Q: What is the target?

A: It is a bacterial transcriptional regulator of the XRE family, possibly just one domain of it. The binder is a nanobody, and both chains are numbered sequentially.

Q: Here is the target sequence: MIMSNFPDWFTQEYRRWNKTRPGEEDFLAFCSLLGYTPETVLSWMHGESTPQNGEVLSIAGMFSVKVYKVLGLPEPDKEILQAYVSFSNLAGELRSKAAHALWEADVEIKNNRISPQSDEAKAIIAKTFDKWGFAVSGN

And the starting nanobody: QVQLAESGGGLVQPGGSLRLSCSASGGISGFKSMGWYRQAPGKQRELVASIFRILLELTNYADSVKGRFTISRDNVEKRVYLEMNNLKPEDTAVYYCNAFRDGVNYWGQGTQVTVSS

The predicted pose of the binder on its target:
């Protein structure tokens, strides 16, 4: 059995994504939507670097959690990932910040063995998102 | 299908205030992410403020409007607001309401905000 490596898998997912778009291939639009520079995204496609941390979560939100299996990484908490993908049409810097914040929150929740749906998990999410430039709404 | 309706734009002097309002034809409760974008002539559309839900409700603002603008959501009146205070000429733009649900972005027609002495 031949397994896909990450660069080939990621490039194939980009091509599939681009095929569903009207008009020409638009790599710059893809990078902008994903929230990373063209240089970074090309380095992933060429195998010159590997996405880490919140970058992997951002890719998962764009395509699928299969990215974790392709990279040989453990999947994040399902509740955290599901929360991210349910609003993940955010773009640009905001998208990448949200992905990093959610990844950091998931790591802290797991490291402290906190129930992902608890008030304690909500407090961790609020603190972590504040660090990345988000604030809890007044209601 | 879903129609977003903005109101509250207009002409105001520097230092003045405006409150933008946005409603959706089926109510706003089904949208986990809503926001305001603006576009000035010759510039790209930029995010001004967003409000979204991950177990709790969160907001984010462009650096240029932090401390002056406030986004809020009113579930009773079923509206999202952008309260704009201490307005500056550089805030002049068409402001668009945005909502996101089930992988689809919805946009309003836009409302003009002009800040001029």
């Amino acid at each position: 059995m031949i397994m896909s490596n990450f660069p080939d898998w990621f490039t194939q997912e980009y091509r599939r994504w681009n095929k569903t778009r009207p008009g020409e291939e638009d790599f710059l639009a893809f990078c902008s939507l994903l929230g990373y520079t063209p240089e970074t995204v090309l380095s992933w496609m060429h195998g010159e670097s590997t996405p880490q941390n919140g970058e992997v979560l951002s890719i998962a939100g764009m395509f699928s959690v299969k990215v974790y299996k392709v990279l040989g990484l453990p999947e994040p908490d399902k509740e955290i990932l599901q929360a991210y993908v349910s609003f993940s049409n955010l773009a640009g810097e905001l998208r990448s910040k949200a992905a990093h914040a959610l990844w950091e929150a998931d790591v802290e929740i797991k490291n402290n063995r906190i129930s992902p749906q608890s008030d304690e998990a909500k407090a961790i999410i609020a603190k972590t998102f504040d660090k990345w430039g988000f604030a809890v709404s007044g209601n | 299908q879903v129609q977003l309706a903005e109101s509250g734009g207009g002409l105001v002097q520097p230092g003045g205030s405006l409150r933008l309002s946005c409603s959706a034809s089926g109510g706003i409760s089904g949208f986990k992410s809503m926001g305001w974008y603006r576009q000035a002539p010759g510039k790209q559309r930029e995010l001004v403020a967003s409000i979204f839900r991950i177990l709790l409700e969160l907001t984010n603002y462009a650096d240029s409007v932090k401390g002056r603008f406030t986004i809020s959501r009113d579930n009773v009146e079923k509206r999202v607001y952008l309260e704009m205070n201490n307005l500056k000429p550089e805030d002049t733009a068409v402001y668009y309401c945005n909502a996101f649900r089930d992988g689809v972005n919805y946009w309003g027609q836009g409302t003009q905000v002009t800040v001029s002495s």

Where do they meet?

A: The site includes the target's helical residues F87, L94, I125 and F129, a loop around N89, and another from G133 to S137. The nanobody reaches it mainly through CDR2. All structures and effects here are computed, with none measured by experiment.

Q: The first trial is L58->K/T59->I, in CDR2. What happens?

A: It is predicted to bind more weakly than the start. L58 lay against target F129 and V136, and T59 hydrogen-bonded to A135. The variant cannot be placed reliably. A charge beside greasy residues may be costly, but either mutation could be responsible.

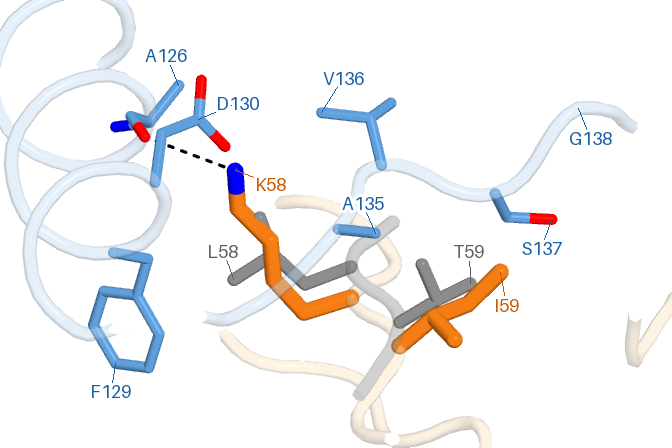
L58->K/T59->I near target F129, A135 and V136, with old side chains gray, new ones orange and target residues blue. Dashes in these pictures mark polar contacts in a single prediction; only those that persist from model to model count as bonds in the text.

Q: And S50->G/L58->A, also in CDR2?

A: This scores below the start, and its position is uncertain. S50 only grazed target L94, so the likelier cost is shortening the leucine that covered F129 and V136.

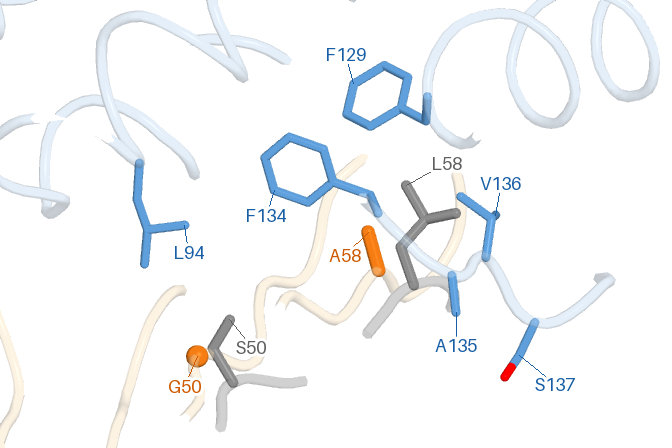
S50->G/L58->A with target L94, F129 and V136.

Q: What about L55->K/T59->P?

A: Predicted affinity is lower, with no dependable structure. L55 rested on target I125, a poor partner for a charge. Proline also lacks the backbone NH that position 59 could offer A135. Either might matter.

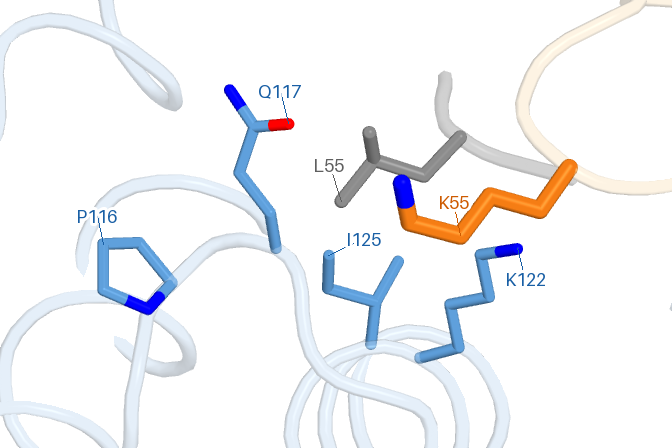
L55->K, overlaid on the earlier design's pose, near target Q117, K122 and I125.

Q: How does I51->V do?

A: The prediction is essentially unchanged, so the start stays the best design so far. Both side chains only brush target S137. Framework L47 loses contact with target L94, at no evident cost.

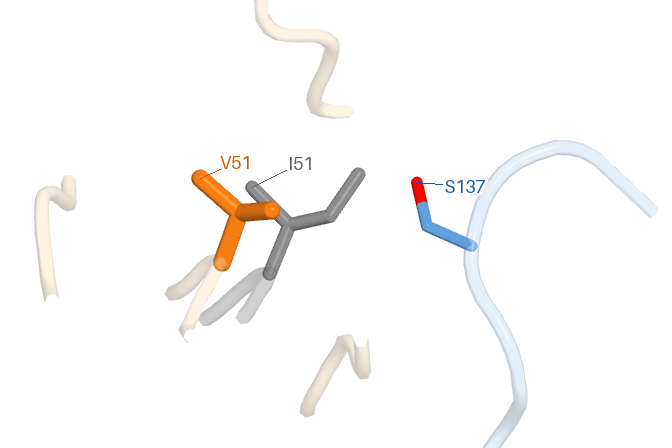
I51->V beside target S137.

Q: What does S33->F/S50->N do?

A: It comes out behind in the prediction. S33, in CDR1, was at the edge of target F87 and L90, and S50 near L94. Larger side chains may crowd this spot, though the modelled complex is too uncertain to tell.

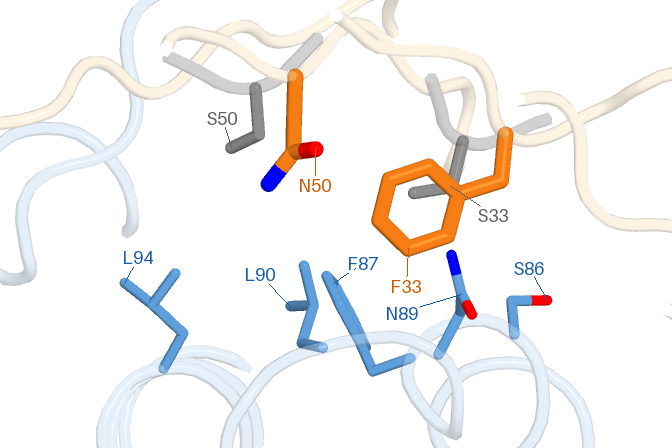
S33->F/S50->N with target F87, L90 and L94.

Q: And I54->L/L58->N?

A: This is expected to be a weaker binder, and no clear binding mode emerges. I54 sat among target F87, L102 and F129, while L58 also touched F129. Reshaping one and making the other polar may disturb their shared hydrophobic patch.

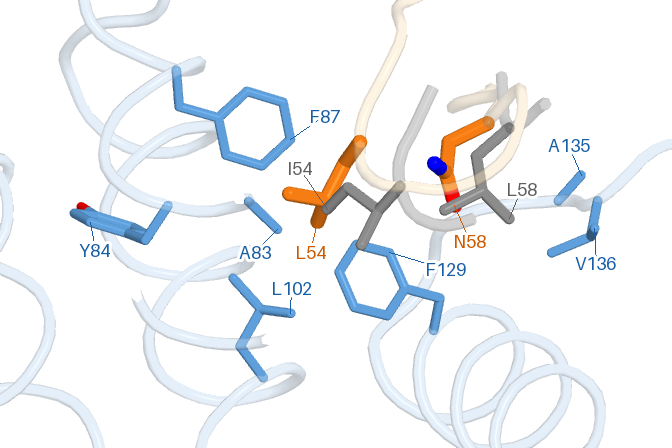
I54->L/L58->N among target F87, L102, F129 and V136.

Q: What about F52->V/E57->G?

A: It scores below the start, again without a trustworthy placement. The F52 ring met target F87 and F134, and E57 hydrogen-bonded to S137 through backbone and side chain. Valine offers less surface, and glycine may loosen the loop.

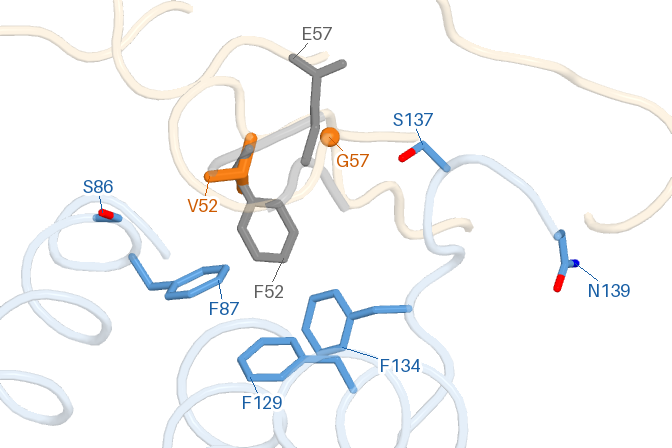
F52->V/E57->G near target F87, F134 and S137.

Q: How does L56->I/F100->M fare?

A: It is predicted to bind more tightly and becomes the best design so far. L56 touched only target K122, whereas I56 also reaches I125 and A126. In CDR3, M100 keeps the N89 contact and adds S88. Other contacts shift too, with I54 leaving target F129. Broader coverage of the helix may help, but the two effects cannot be separated.

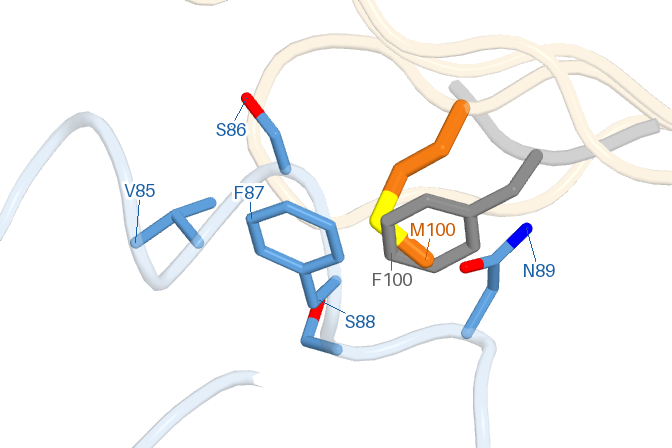
F100->M beside target S88 and N89.

Q: Starting from that design, what does S50->Q do?

A: Predicted affinity is much lower. Serine now just skims target L90, and with glutamine the nanobody has no convincing position. A long polar side chain probably fits badly beside that leucine.

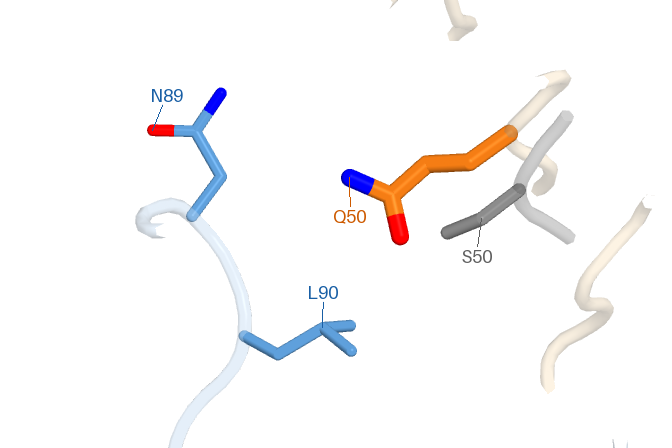
S50->Q near target N89 and L90.

Q: And F52->A/I56->V?

A: The pair falls far behind in the prediction, and its docking is doubtful. F52 covered target S86, F87, L90 and F134, and I56 covered K122, I125 and A126. Trimming both presumably sacrifices too much buried surface.

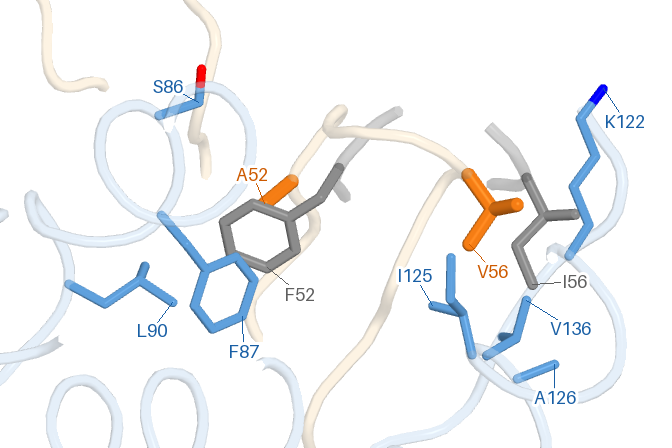
F52->A/I56->V with target F87, L90, K122 and I125.

Q: What happens with T59->V?

A: This is expected to be a much stronger binder, and it is carried forward. Valine replaces threonine's hydroxyl with a methyl. The side-chain hydrogen bond to the backbone of target A135 goes, but the backbone pairing survives, and V59 nestles against A135 as well as S137. Nonpolar contact seems worth more here than that bond.

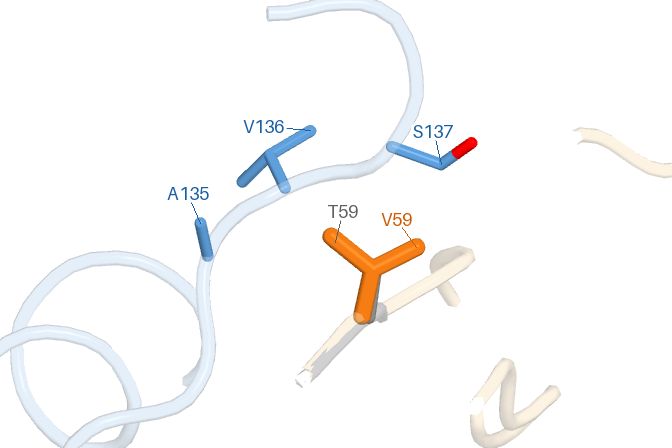
T59->V against target A135, V136 and S137.

Q: What about I56->V/V59->Y?

A: It scores below the best design so far. V56 keeps target K122 but loses I125 and A126. Y59 retains its contacts and adds V136, yet neighbouring E57 lets go of S137, including both hydrogen bonds. Either loss could explain the drop.

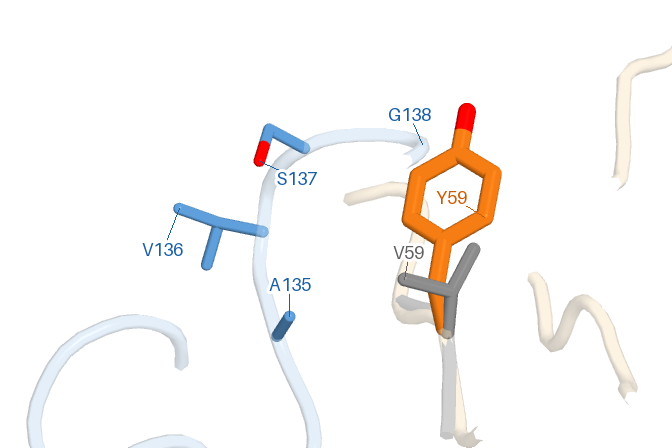
V59->Y alongside target A135, V136 and S137.

Q: And I54->V/M100->A?

A: This comes out ahead in the prediction, so both mutations are kept. V54 holds target F87 and F129 and adds I125. M100 had come to lie on S86, while A100 touches N89. Binder F52 gains F129 and R53 gains a backbone hydrogen bond to S86, although framework Y37 loses its bond to N89. The loop may seat better, but neither mutation is tested alone.

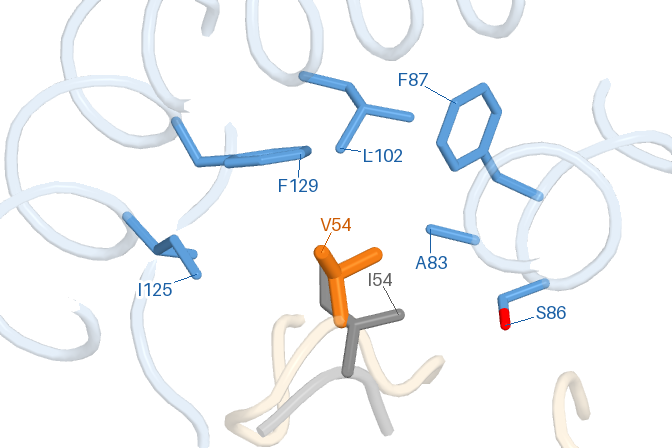
I54->V among target F87, I125 and F129.

Q: How does R53->N/N105->G do?

A: It is predicted to bind more weakly. N53 preserves the backbone hydrogen bond to target S86. In CDR3, N105 hydrogen-bonded to target N89, and glycine makes no lasting contact, which is the more visible suspect.

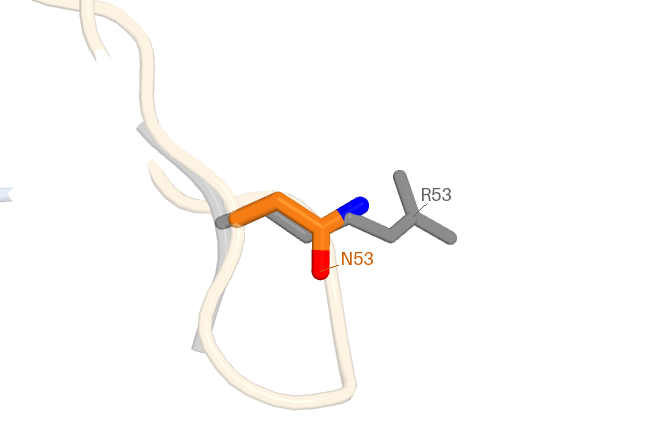
R53->N, with no target residue near enough to be drawn.

Q: What about L58->Y/N105->Q?

A: Predicted affinity drops sharply, and the arrangement cannot be trusted. Tyrosine may be too bulky where L58 met target F129, and the longer glutamine may miss the bond to N89.

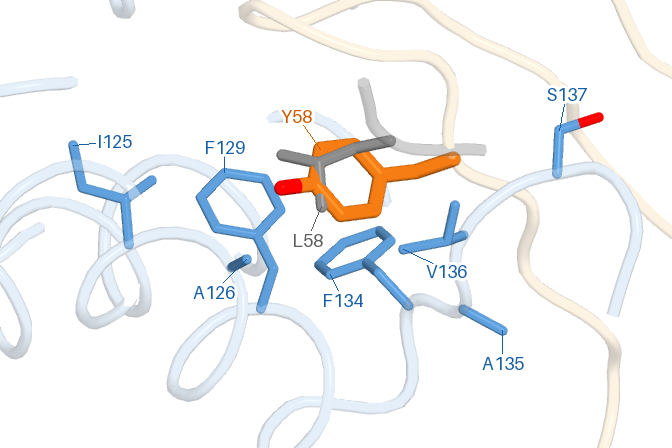
L58->Y near target F129, F134 and V136.

Q: And F52->Y/L58->V?

A: It scores far below the best design so far. Y52 keeps target F87 and F134 but trades F129 for L90. V58 keeps F129 and adds F134 and A135. These contacts do not explain so large a fall, though burying tyrosine's hydroxyl might be costly.

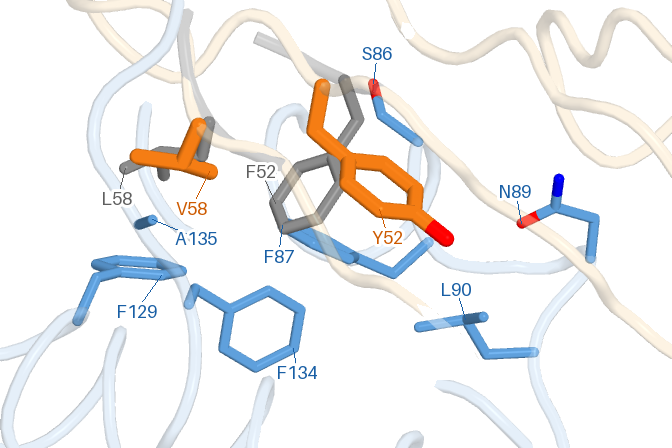
F52->Y/L58->V with target F87, L90, F129 and F134.

Q: What does F52->V do alone?

A: It is expected to be a weaker binder. Valine touches target S86 and F87 but loses F129 and F134. Binder V54 also leaves F129, and R53 loses its bond to S86. New hydrogen bonds from binder Y37 and N105 to the target's N89 and S88 do not compensate, suggesting that the ring holds this hydrophobic cluster together.

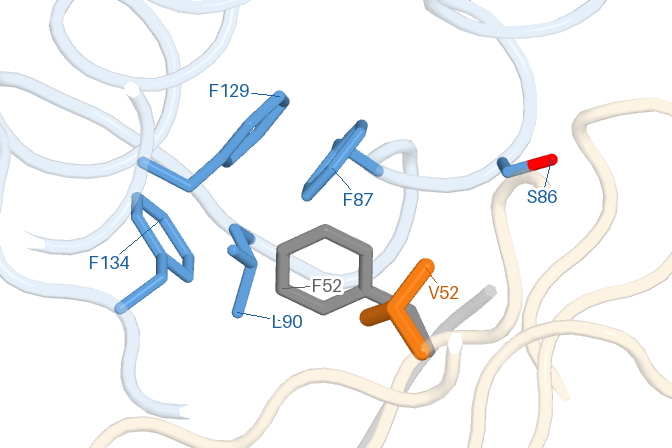
F52->V among target S86, F87, F129 and F134.

Q: And S50->T/A100->F?

A: Predicted affinity is higher, and the pair is kept. Serine scarcely reached target L90, but threonine, one methyl larger, sits against it. F100 contacts N89 as alanine did, and binder F52 gains S86. The closer fit at position 50 is a plausible cause, though it is not isolated.

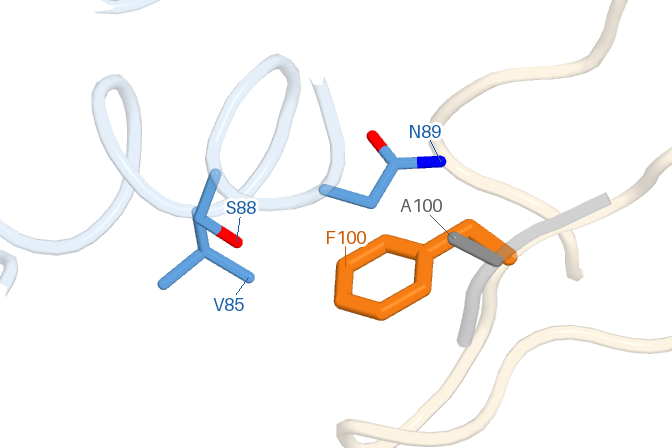
A100->F beside target V85, S88 and N89.

Q: Which design is best overall?

A: That last one, which is predicted to bind far more tightly than the start and has a confidently modelled interface. It carries S50->T/I54->V/L56->I/T59->V, with position 100 back at phenylalanine.

Its sequence is: QVQLAESGGGLVQPGGSLRLSCSASGGISGFKSMGWYRQAPGKQRELVATIFRVLIELVNYADSVKGRFTISRDNVEKRVYLEMNNLKPEDTAVYYCNAFRDGVNYWGQGTQVTVSS

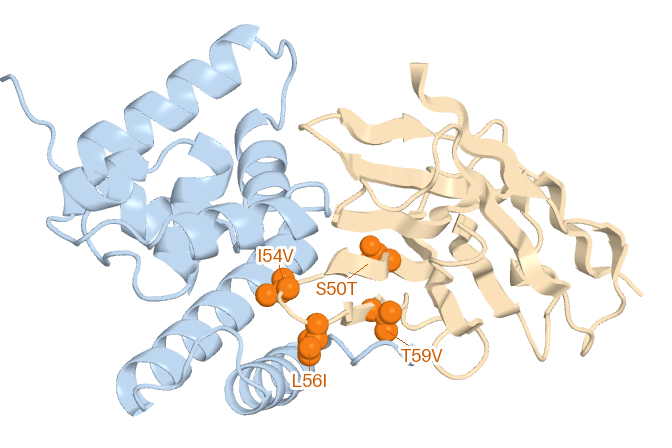
The final complex, with the target pale blue, the binder pale orange and side chains that differ from the start as orange spheres.

Q: What does this target want from a binder?

A: The predictions favor a hydrophobic CDR2. Binder F52 spans target F87, F129 and F134, with V54 and L58 also meeting F129. L55 and I56 cover the helix around K122 and I125. E57 and V59 pair their backbones with target S137 and A135, and valine is clearly preferred to threonine at 59. Position 50 appears to suit a compact side chain against L90. In CDR3, N105 hydrogen-bonds to target N89, while position 100 seems tolerant, since phenylalanine, methionine and alanine all occur in improved designs.

The predictions argue most directly against shrinking F52 or placing glutamine at 50. They also disfavor replacing L58 or N105, shortening I56, and putting lysine at 55 or proline at 59, although that evidence comes only from paired mutations.